Fitting a minibinder to a phage head-tail connector protein

A surface that mixes oily and polar side chains asks two things of a binder. The oily groups need covering, while any charged or hydrogen-bonding group that loses its water needs a partner in exchange. That is the problem posed by this site on a gp6-like phage head-tail connector protein from Aquitalea, a mostly helical surface where leucine, valine and phenylalanine lie among glutamines, glutamates and an arginine. All structures and changes in binding described here come from computer prediction, with no laboratory measurement.

The target sequence is: MAAILMLDEIKQQCRIEPDQTEEDDLLQQMEAAAVRACEDKIGGPLLHTPRQLVLSRWPLQGFLLLPTPNAFQVDRVEILQQGVMQEWTSWSARAEPESNALYLYCRQAWPLVDQDSDAIRIRYQAGLAASGEGVPEAVRQWLRFRVATYYQYREQFVSGNVANLGTALVDSLLHAYQFQEVVL

The starting binder, 92 residues long, is: HHSRLALARELADKEFEEYIRELKEENPEDYEILLDMVERAENGEKPGPPSEKEVEIAIKLAELIPKAPSAFLKVLEEMLEDVEKRKRRRRR

Predicted structure:
Amino acid sequence: MAAILMLDEIKQQCRIEPDQTEEDDLLQQMEAAAVRACEDKIGGPLLHTPRQLVLSRWPLQGFLLLPTPNAFQVDRVEILQQGVMQEWTSWSARAEPESNALYLYCRQAWPLVDQDSDAIRIRYQAGLAASGEGVPEAVRQWLRFRVATYYQYREQFVSGNVANLGTALVDSLLHAYQFQEVVL
Amino acid sequence: HHSRLALARELADKEFEEYIRELKEENPEDYEILLDMVERAENGEKPGPPSEKEVEIAIKLAELIPKAPSAFLKVLEEMLEDVEKRKRRRRR
Repeated sequence: MAAILMLDEIKQQCRIEPDQTEEDDLLQQMEAAAVRACEDKIGGPLLHTPRQLVLSRWPLQGFLLLPTPNAFQVDRVEILQQGVMQEWTSWSARAEPESNALYLYCRQAWPLVDQDSDAIRIRYQAGLAASGEGVPEAVRQWLRFRVATYYQYREQFVSGNVANLGTALVDSLLHAYQFQEVVL
Repeated sequence: HHSRLALARELADKEFEEYIRELKEENPEDYEILLDMVERAENGEKPGPPSEKEVEIAIKLAELIPKAPSAFLKVLEEMLEDVEKRKRRRRR
């Protein structure tokens, strides 16, 4: 997995001299942990990542929410018919920027599929950026916060309530990249 | 005769305390936004859509908190007291 934060910007945040390298592996491990935590809070990948959704049946309505926030492209839809997986092309996809959602629509009707747990395969792309430099600045700031917190508190006792409140105060930086509820 | 680490922590503590003082004295509307953030966090509420100002405050806190843990604890206690004072005024 490619790093999102460069070591020099991590060292700047943590006040480590650039030529001090003895903790480089530790900092990279903390960066990887921060990225995982960020992806868990957002519910999806930070870097463009191919995803696959497998379904046994279509929804009753004429649209399907892809389950990953910041999905942005459907690559291919395949369906099982008469024992053969076939590409199906009578679909469209539409992003809903207000909720960070991507919806798949049938242009006419959902096609019939065989009874199988894997009757439908949808391959799509999700993520915020193609490279670490392209990750939105608010998310990059959250990551720097998290790495610096791991680094500064690695041996200190901190009250769980204080730590939780500190984290909660900066989590608003991630709000724009999570699924949003639509209020009507 | 402070170590480099102790001096850096003193400077970071001063920077954090000065930021909070500036909000209280020069930008009291922004300080009210910060108190809203603290109250929401204390109640365990997920953040709703943040304003542009809330994002600016969150960026600054993300920079300052890891460098200044002692100042953060002190300032957090003060902010929690201010949240409680606001709640009492609302009950009147």

In the starting model, the binder's third helix does much of the packing. Its A58 and L61 rest on the target's L173 and L169, while A62, I65 and P66 gather around the target's F145. From the fourth helix, F72 and L76 cover the target's V162 and its neighbours, and the loop prolines P49 and P50 lie against the target's H175. The binder's K67 sits close to a like charge, the target's R15.

Each round makes one or more replacements in the reference, the best design so far, and compares the result with it. The starting design is the first reference.

What does E15Y do in the binder's first helix? It is predicted to be tolerated, and the reference stays as it is. Neither the glutamate nor the tyrosine holds a steady contact with the target, so trading a charge for an aromatic ring has little to act on. Elsewhere, the binder's P69 loses its packing on the target's Y153, at no apparent cost.

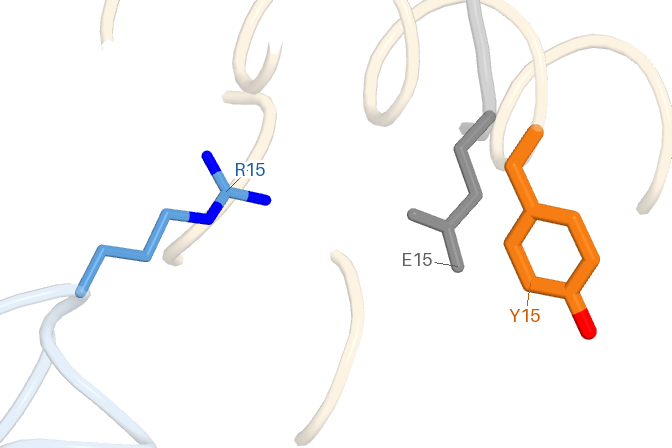
E15Y near the target's R15, with the old side chain in gray, the new one in orange and target residues in blue. Here and below, any dashes link polar atoms that lie close in one sampled model; the description keeps to bonds found in a majority of the models.

How does the binder take P47Q, in the loop between its second and third helices? The prediction is essentially unchanged, so the proline stays. It only grazes the target's H175, and the glutamine brushes H175 and S172 just as lightly. An amide can make hydrogen bonds, but this one finds no firm partner.

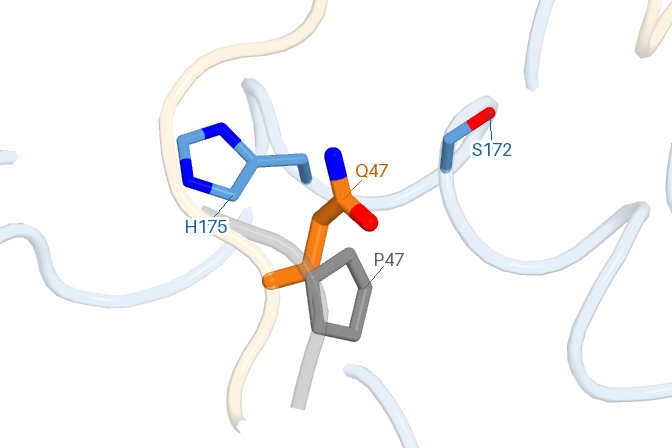
P47Q beside the target's S172 and H175.

What about G48Y, one step along the same loop? This too is predicted to be tolerated, without displacing the reference. Glycine has no side chain and tyrosine has a large one, yet each makes only glancing contact with the target's H175. There seems to be room for the ring, but little for it to lie against.

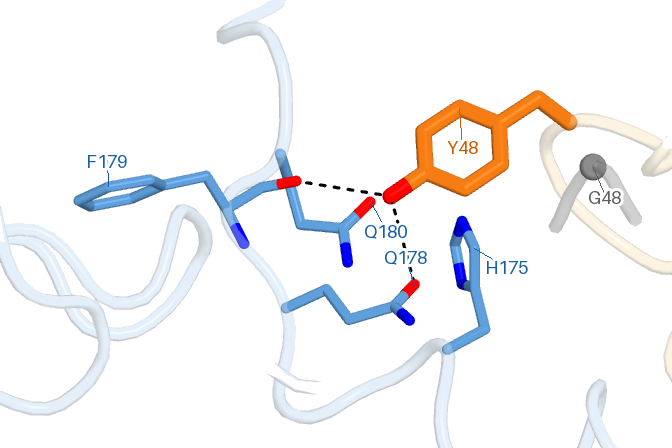
G48Y with the target's H175, Q178, F179 and Q180.

What happens with P66F in the third helix? The variant is a poorer predicted binder and is set aside. The compact proline packs on the target's F145 and A148. The phenylalanine keeps A148 and reaches Q13, but gives up F145, and the contact between binder P69 and target Y153 also goes. A likely reading is that the ring is too large for the proline's niche and trades a well-matched hydrophobic partner for a polar one.

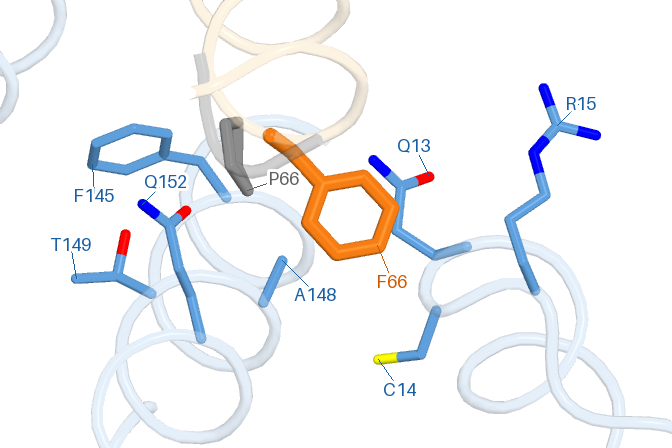
P66F among the target's Q13, C14, R15, F145, A148, T149 and Q152.

How does E42I fare in the second helix? It is predicted to be damaging, and the glutamate is kept. The glutamate hardly meets the target's L165, whereas the isoleucine packs against it, which looks like good chemistry. Binder P69 again leaves target Y153, but that also happened harmlessly with E15Y. The contacts do not explain this result.

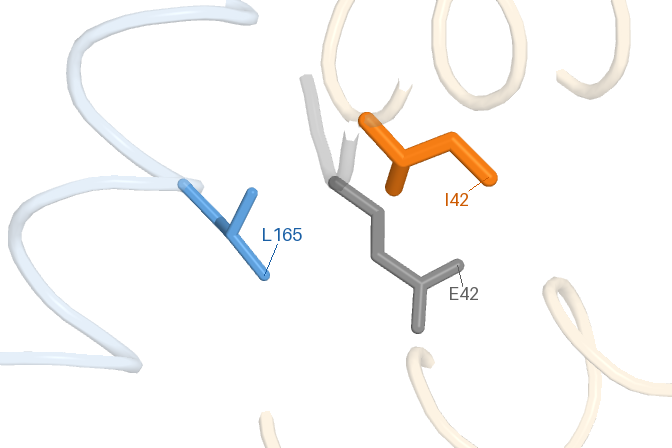
E42I next to the target's L165.

Does E63Q, in the third helix, make a difference? The model finds it about neutral, and the reference stands. Glutamate and glutamine are nearly the same shape, and both just skim the target's Q13 and Q141. Removing the negative charge alone appears to matter little here.

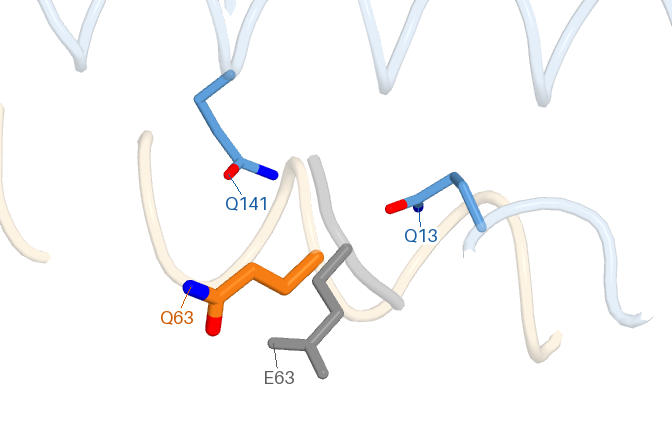
E63Q with the target's Q13 and Q141.

What comes of A41S in the second helix? The result is a poorer predicted binder, so the alanine remains. It sits lightly against the target's L165, A168 and L169. The serine packs on L165 and hydrogen-bonds to its backbone, while the fourth helix rearranges its contacts: binder L76 loses target V162, and L73 takes over from P69 on target Y153. The new bond may not repay the cost of placing a hydroxyl among nonpolar groups, or the altered packing may be to blame.

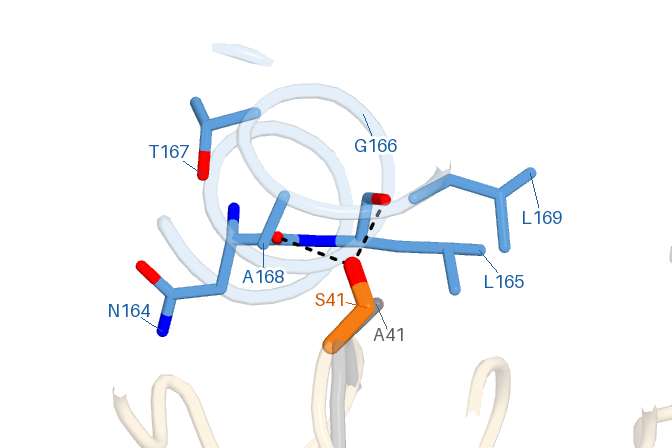
A41S, with the old binder laid onto the new pose, beside target residues N164 through L169.

What is the effect of L73E in the fourth helix? It is predicted to be advantageous, and this design becomes the reference. The leucine has only a marginal contact with the target's V162, while the glutamate packs on it, and binder P69 once more lets go of target Y153. Glutamate can lay its methylene groups on a hydrophobic neighbour and leave its charged tip in water, which may suit a partly exposed position. No salt bridge appears, so that explanation is tentative.

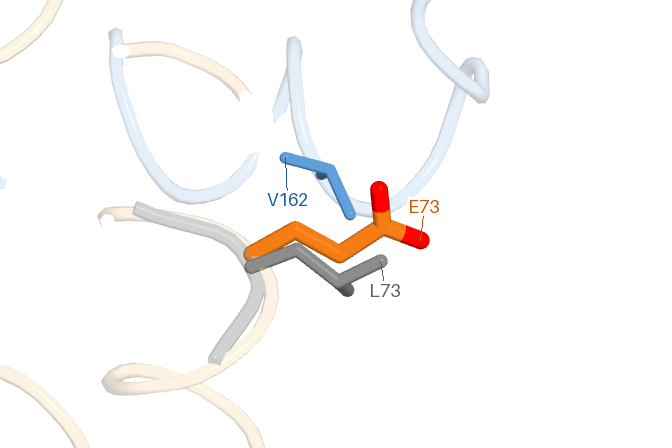
L73E against the target's V162.

With E73 in place, what does R9K do in the first helix? It is predicted to be tolerated, but is not carried forward. The arginine has faint contacts with the target's R15, Q152 and Q156, and the shorter lysine has no lasting ones. The positive charge is preserved, and the contacts given up seem too slight to matter.

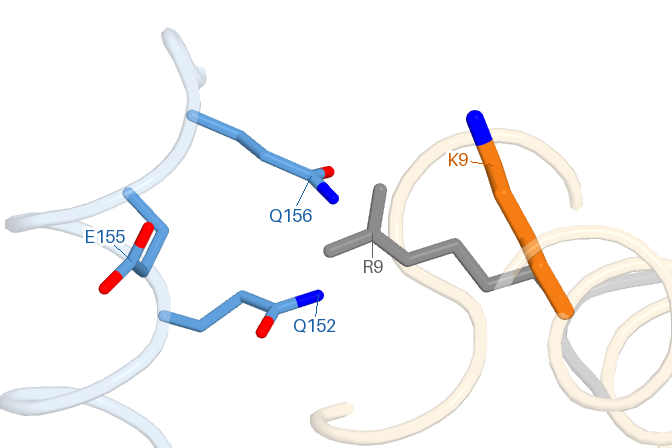
R9K near the target's Q152, E155 and Q156.

What happens when A8G, M37I and A58K are made together, one in each of the first three helices? The combination is predicted to be severely damaging and is dropped. The model can no longer place the binder with confidence, so there are no new contacts to read. In the reference, A8 has no steady partner, M37 grazes the target's L169, and A58 packs on the target's L173. Forcing a long, charged lysine against that leucine is a plausible cause. However, glycine and the beta-branched isoleucine can both weaken a helix, and the three effects cannot be separated.

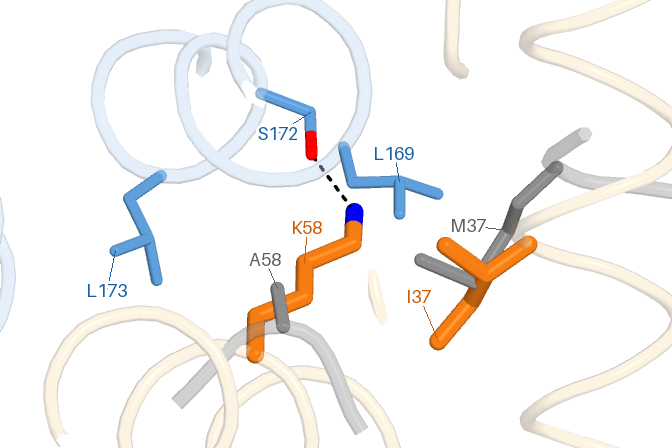
A58K and M37I with the target's L169, S172 and L173.

How does I59M play out in the third helix? It gives a better predicted binder, which takes over as the reference. The isoleucine packs on the target's L173 alone. The methionine keeps that contact and extends to the target's A138 and Q141. Its unbranched, flexible side chain probably lets it follow the surface and bridge target helices where the stiffer isoleucine falls short.

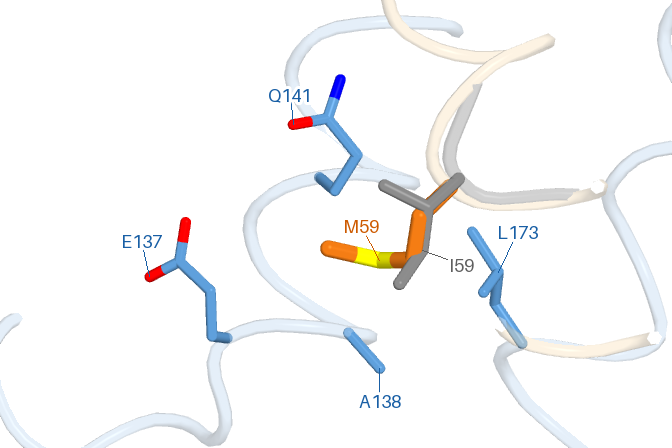
I59M with the target's E137, A138, Q141 and L173.

On a binder that now carries M59 and E73, what does the loop replacement P49R bring? Predicted binding stays about level, and the reference is unchanged. The proline packs on the target's H175, while the arginine only brushes H175 and A176, and the binder's neighbouring P50 slips off the target's S172. This bit of loop packing appears to be dispensable, and the new charge finds no partner in this model.

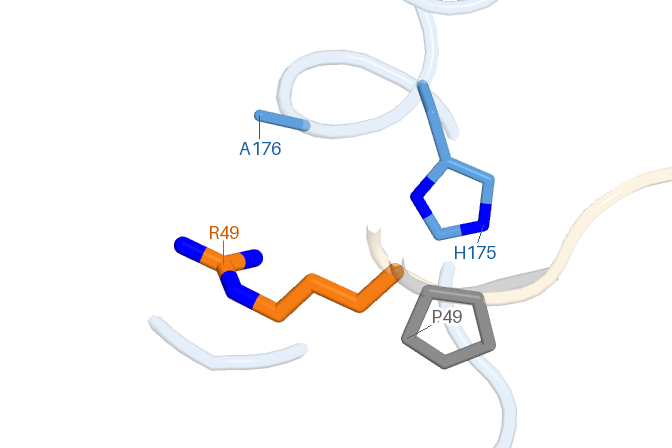
P49R beside the target's H175 and A176.

How do P49E in the loop and M59I and A62L in the third helix work as a set? They make a far poorer predicted binder, and none is kept. E49 packs on the target's H175 and forms a backbone hydrogen bond with it. L62 retains the alanine's partners, the target's Q141, F145 and V170, and adds L173. Binder P47, E54 and K67 also pick up contacts with target D171, S172 and R15, respectively. Back as isoleucine, however, position 59 loses A138 and L173 and scarcely reaches Q141.

Undoing the earlier gain at position 59 probably accounts for some of the loss, and the bulkier leucine may crowd a space that suits alanine. The blame cannot be apportioned, but added contacts are clearly no guarantee of a better prediction.

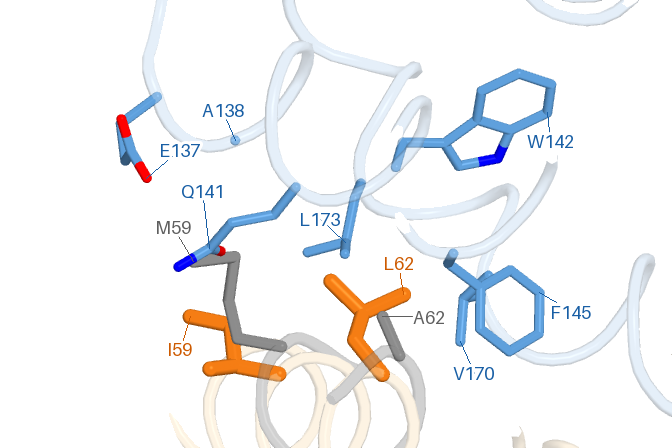
A62L and M59I among the target's E137, A138, Q141, W142, F145, V170 and L173.

What does E63Y do in the third helix? It is predicted to be tolerated, leaving the reference in place. Where the glutamate skims the target's Q13 and Q141, the tyrosine makes a backbone hydrogen bond with Q13. Binder M59 also gains packing on target E137, while binder P50 loses target S172. These changes may offset one another, or each may simply be small.

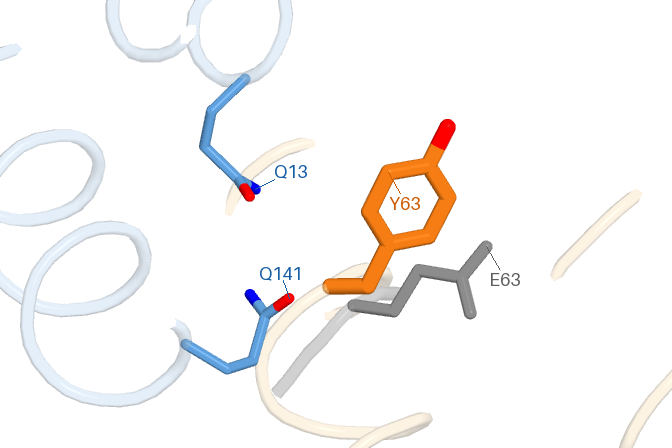
E63Y with the target's Q13 and Q141.

What happens when P49R and E63Y are joined by K67L, in the third helix? Together they are predicted to be advantageous, and all three enter the reference. R49 now forms a salt bridge with the target's E98. Y63 makes its backbone hydrogen bond with the target's Q13, packs on that residue and also hydrogen-bonds to the target's R15. The lysine at 67 only grazes R15, whereas the leucine packs on both R15 and C14. The binder's E15 gains a salt bridge to the target's R15, and, as with E63Y alone, M59 adds E137 while P50 leaves S172.

Removing a positive charge from beside the target's arginine may let the surrounding groups settle against it. P49R and E63Y are each neutral alone, but K67L is never tested by itself and the other two make new contacts in its company, so the credit belongs to the combination.

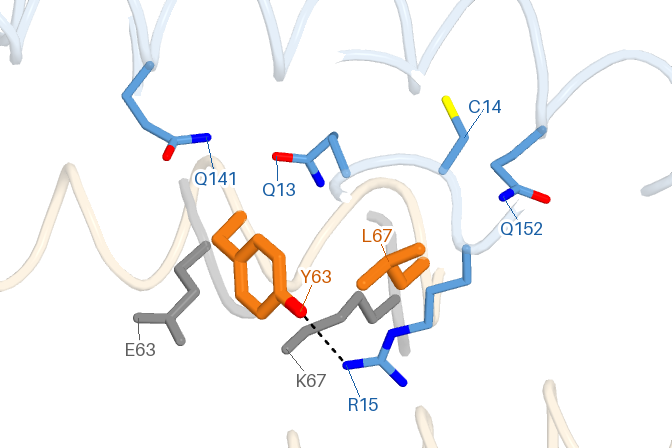
E63Y and K67L with the target's Q13, C14, R15, Q141 and Q152.

That design, carrying P49R, I59M, E63Y, K67L and L73E, is the best of the run. It is a far better predicted binder than the start, and its interface is modelled with confidence.

Its sequence is: HHSRLALARELADKEFEEYIRELKEENPEDYEILLDMVERAENGEKPGRPSEKEVEIAMKLAYLIPLAPSAFEKVLEEMLEDVEKRKRRRRR

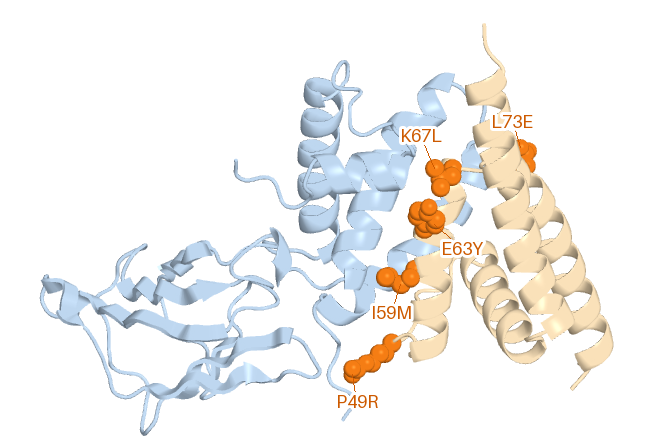
The whole final complex, with the target in pale blue, the binder in pale orange and the side chains that differ from the start as orange spheres.

What the predictions favor against this target is a close-fitting hydrophobic core, carried mainly by the binder's third and fourth helices. The best design keeps small side chains at A58, on the target's L173, and at A62 and P66, around the target's F145. Larger nonpolar residues fill out the core, with I65 on F145, V38 and L61 on L169, and F72 and L76 over the target's V162 region. Binder position 59 does better with a flexible methionine that spans the target's A138, Q141 and L173, and position 73 with glutamate than with leucine.

At the edge, the predictions favor tyrosine at binder position 63, leucine at 67 and arginine at 49, taken as a set. The first two meet target residues Q13 through R15, and the arginine pairs with the target's E98. In that design the binder's E15 and R9 also form salt bridges with the target's R15 and E155, though each could be replaced without predicted cost in an earlier reference.

The replacements to avoid are phenylalanine at binder position 66, serine at 41 and isoleucine at 42. Lysine at 58 and leucine at 62 also deserve caution, although each is seen only in a damaging combination. Throughout, the predictions appear to reward how well a side chain fits its surroundings more than the addition of another contact.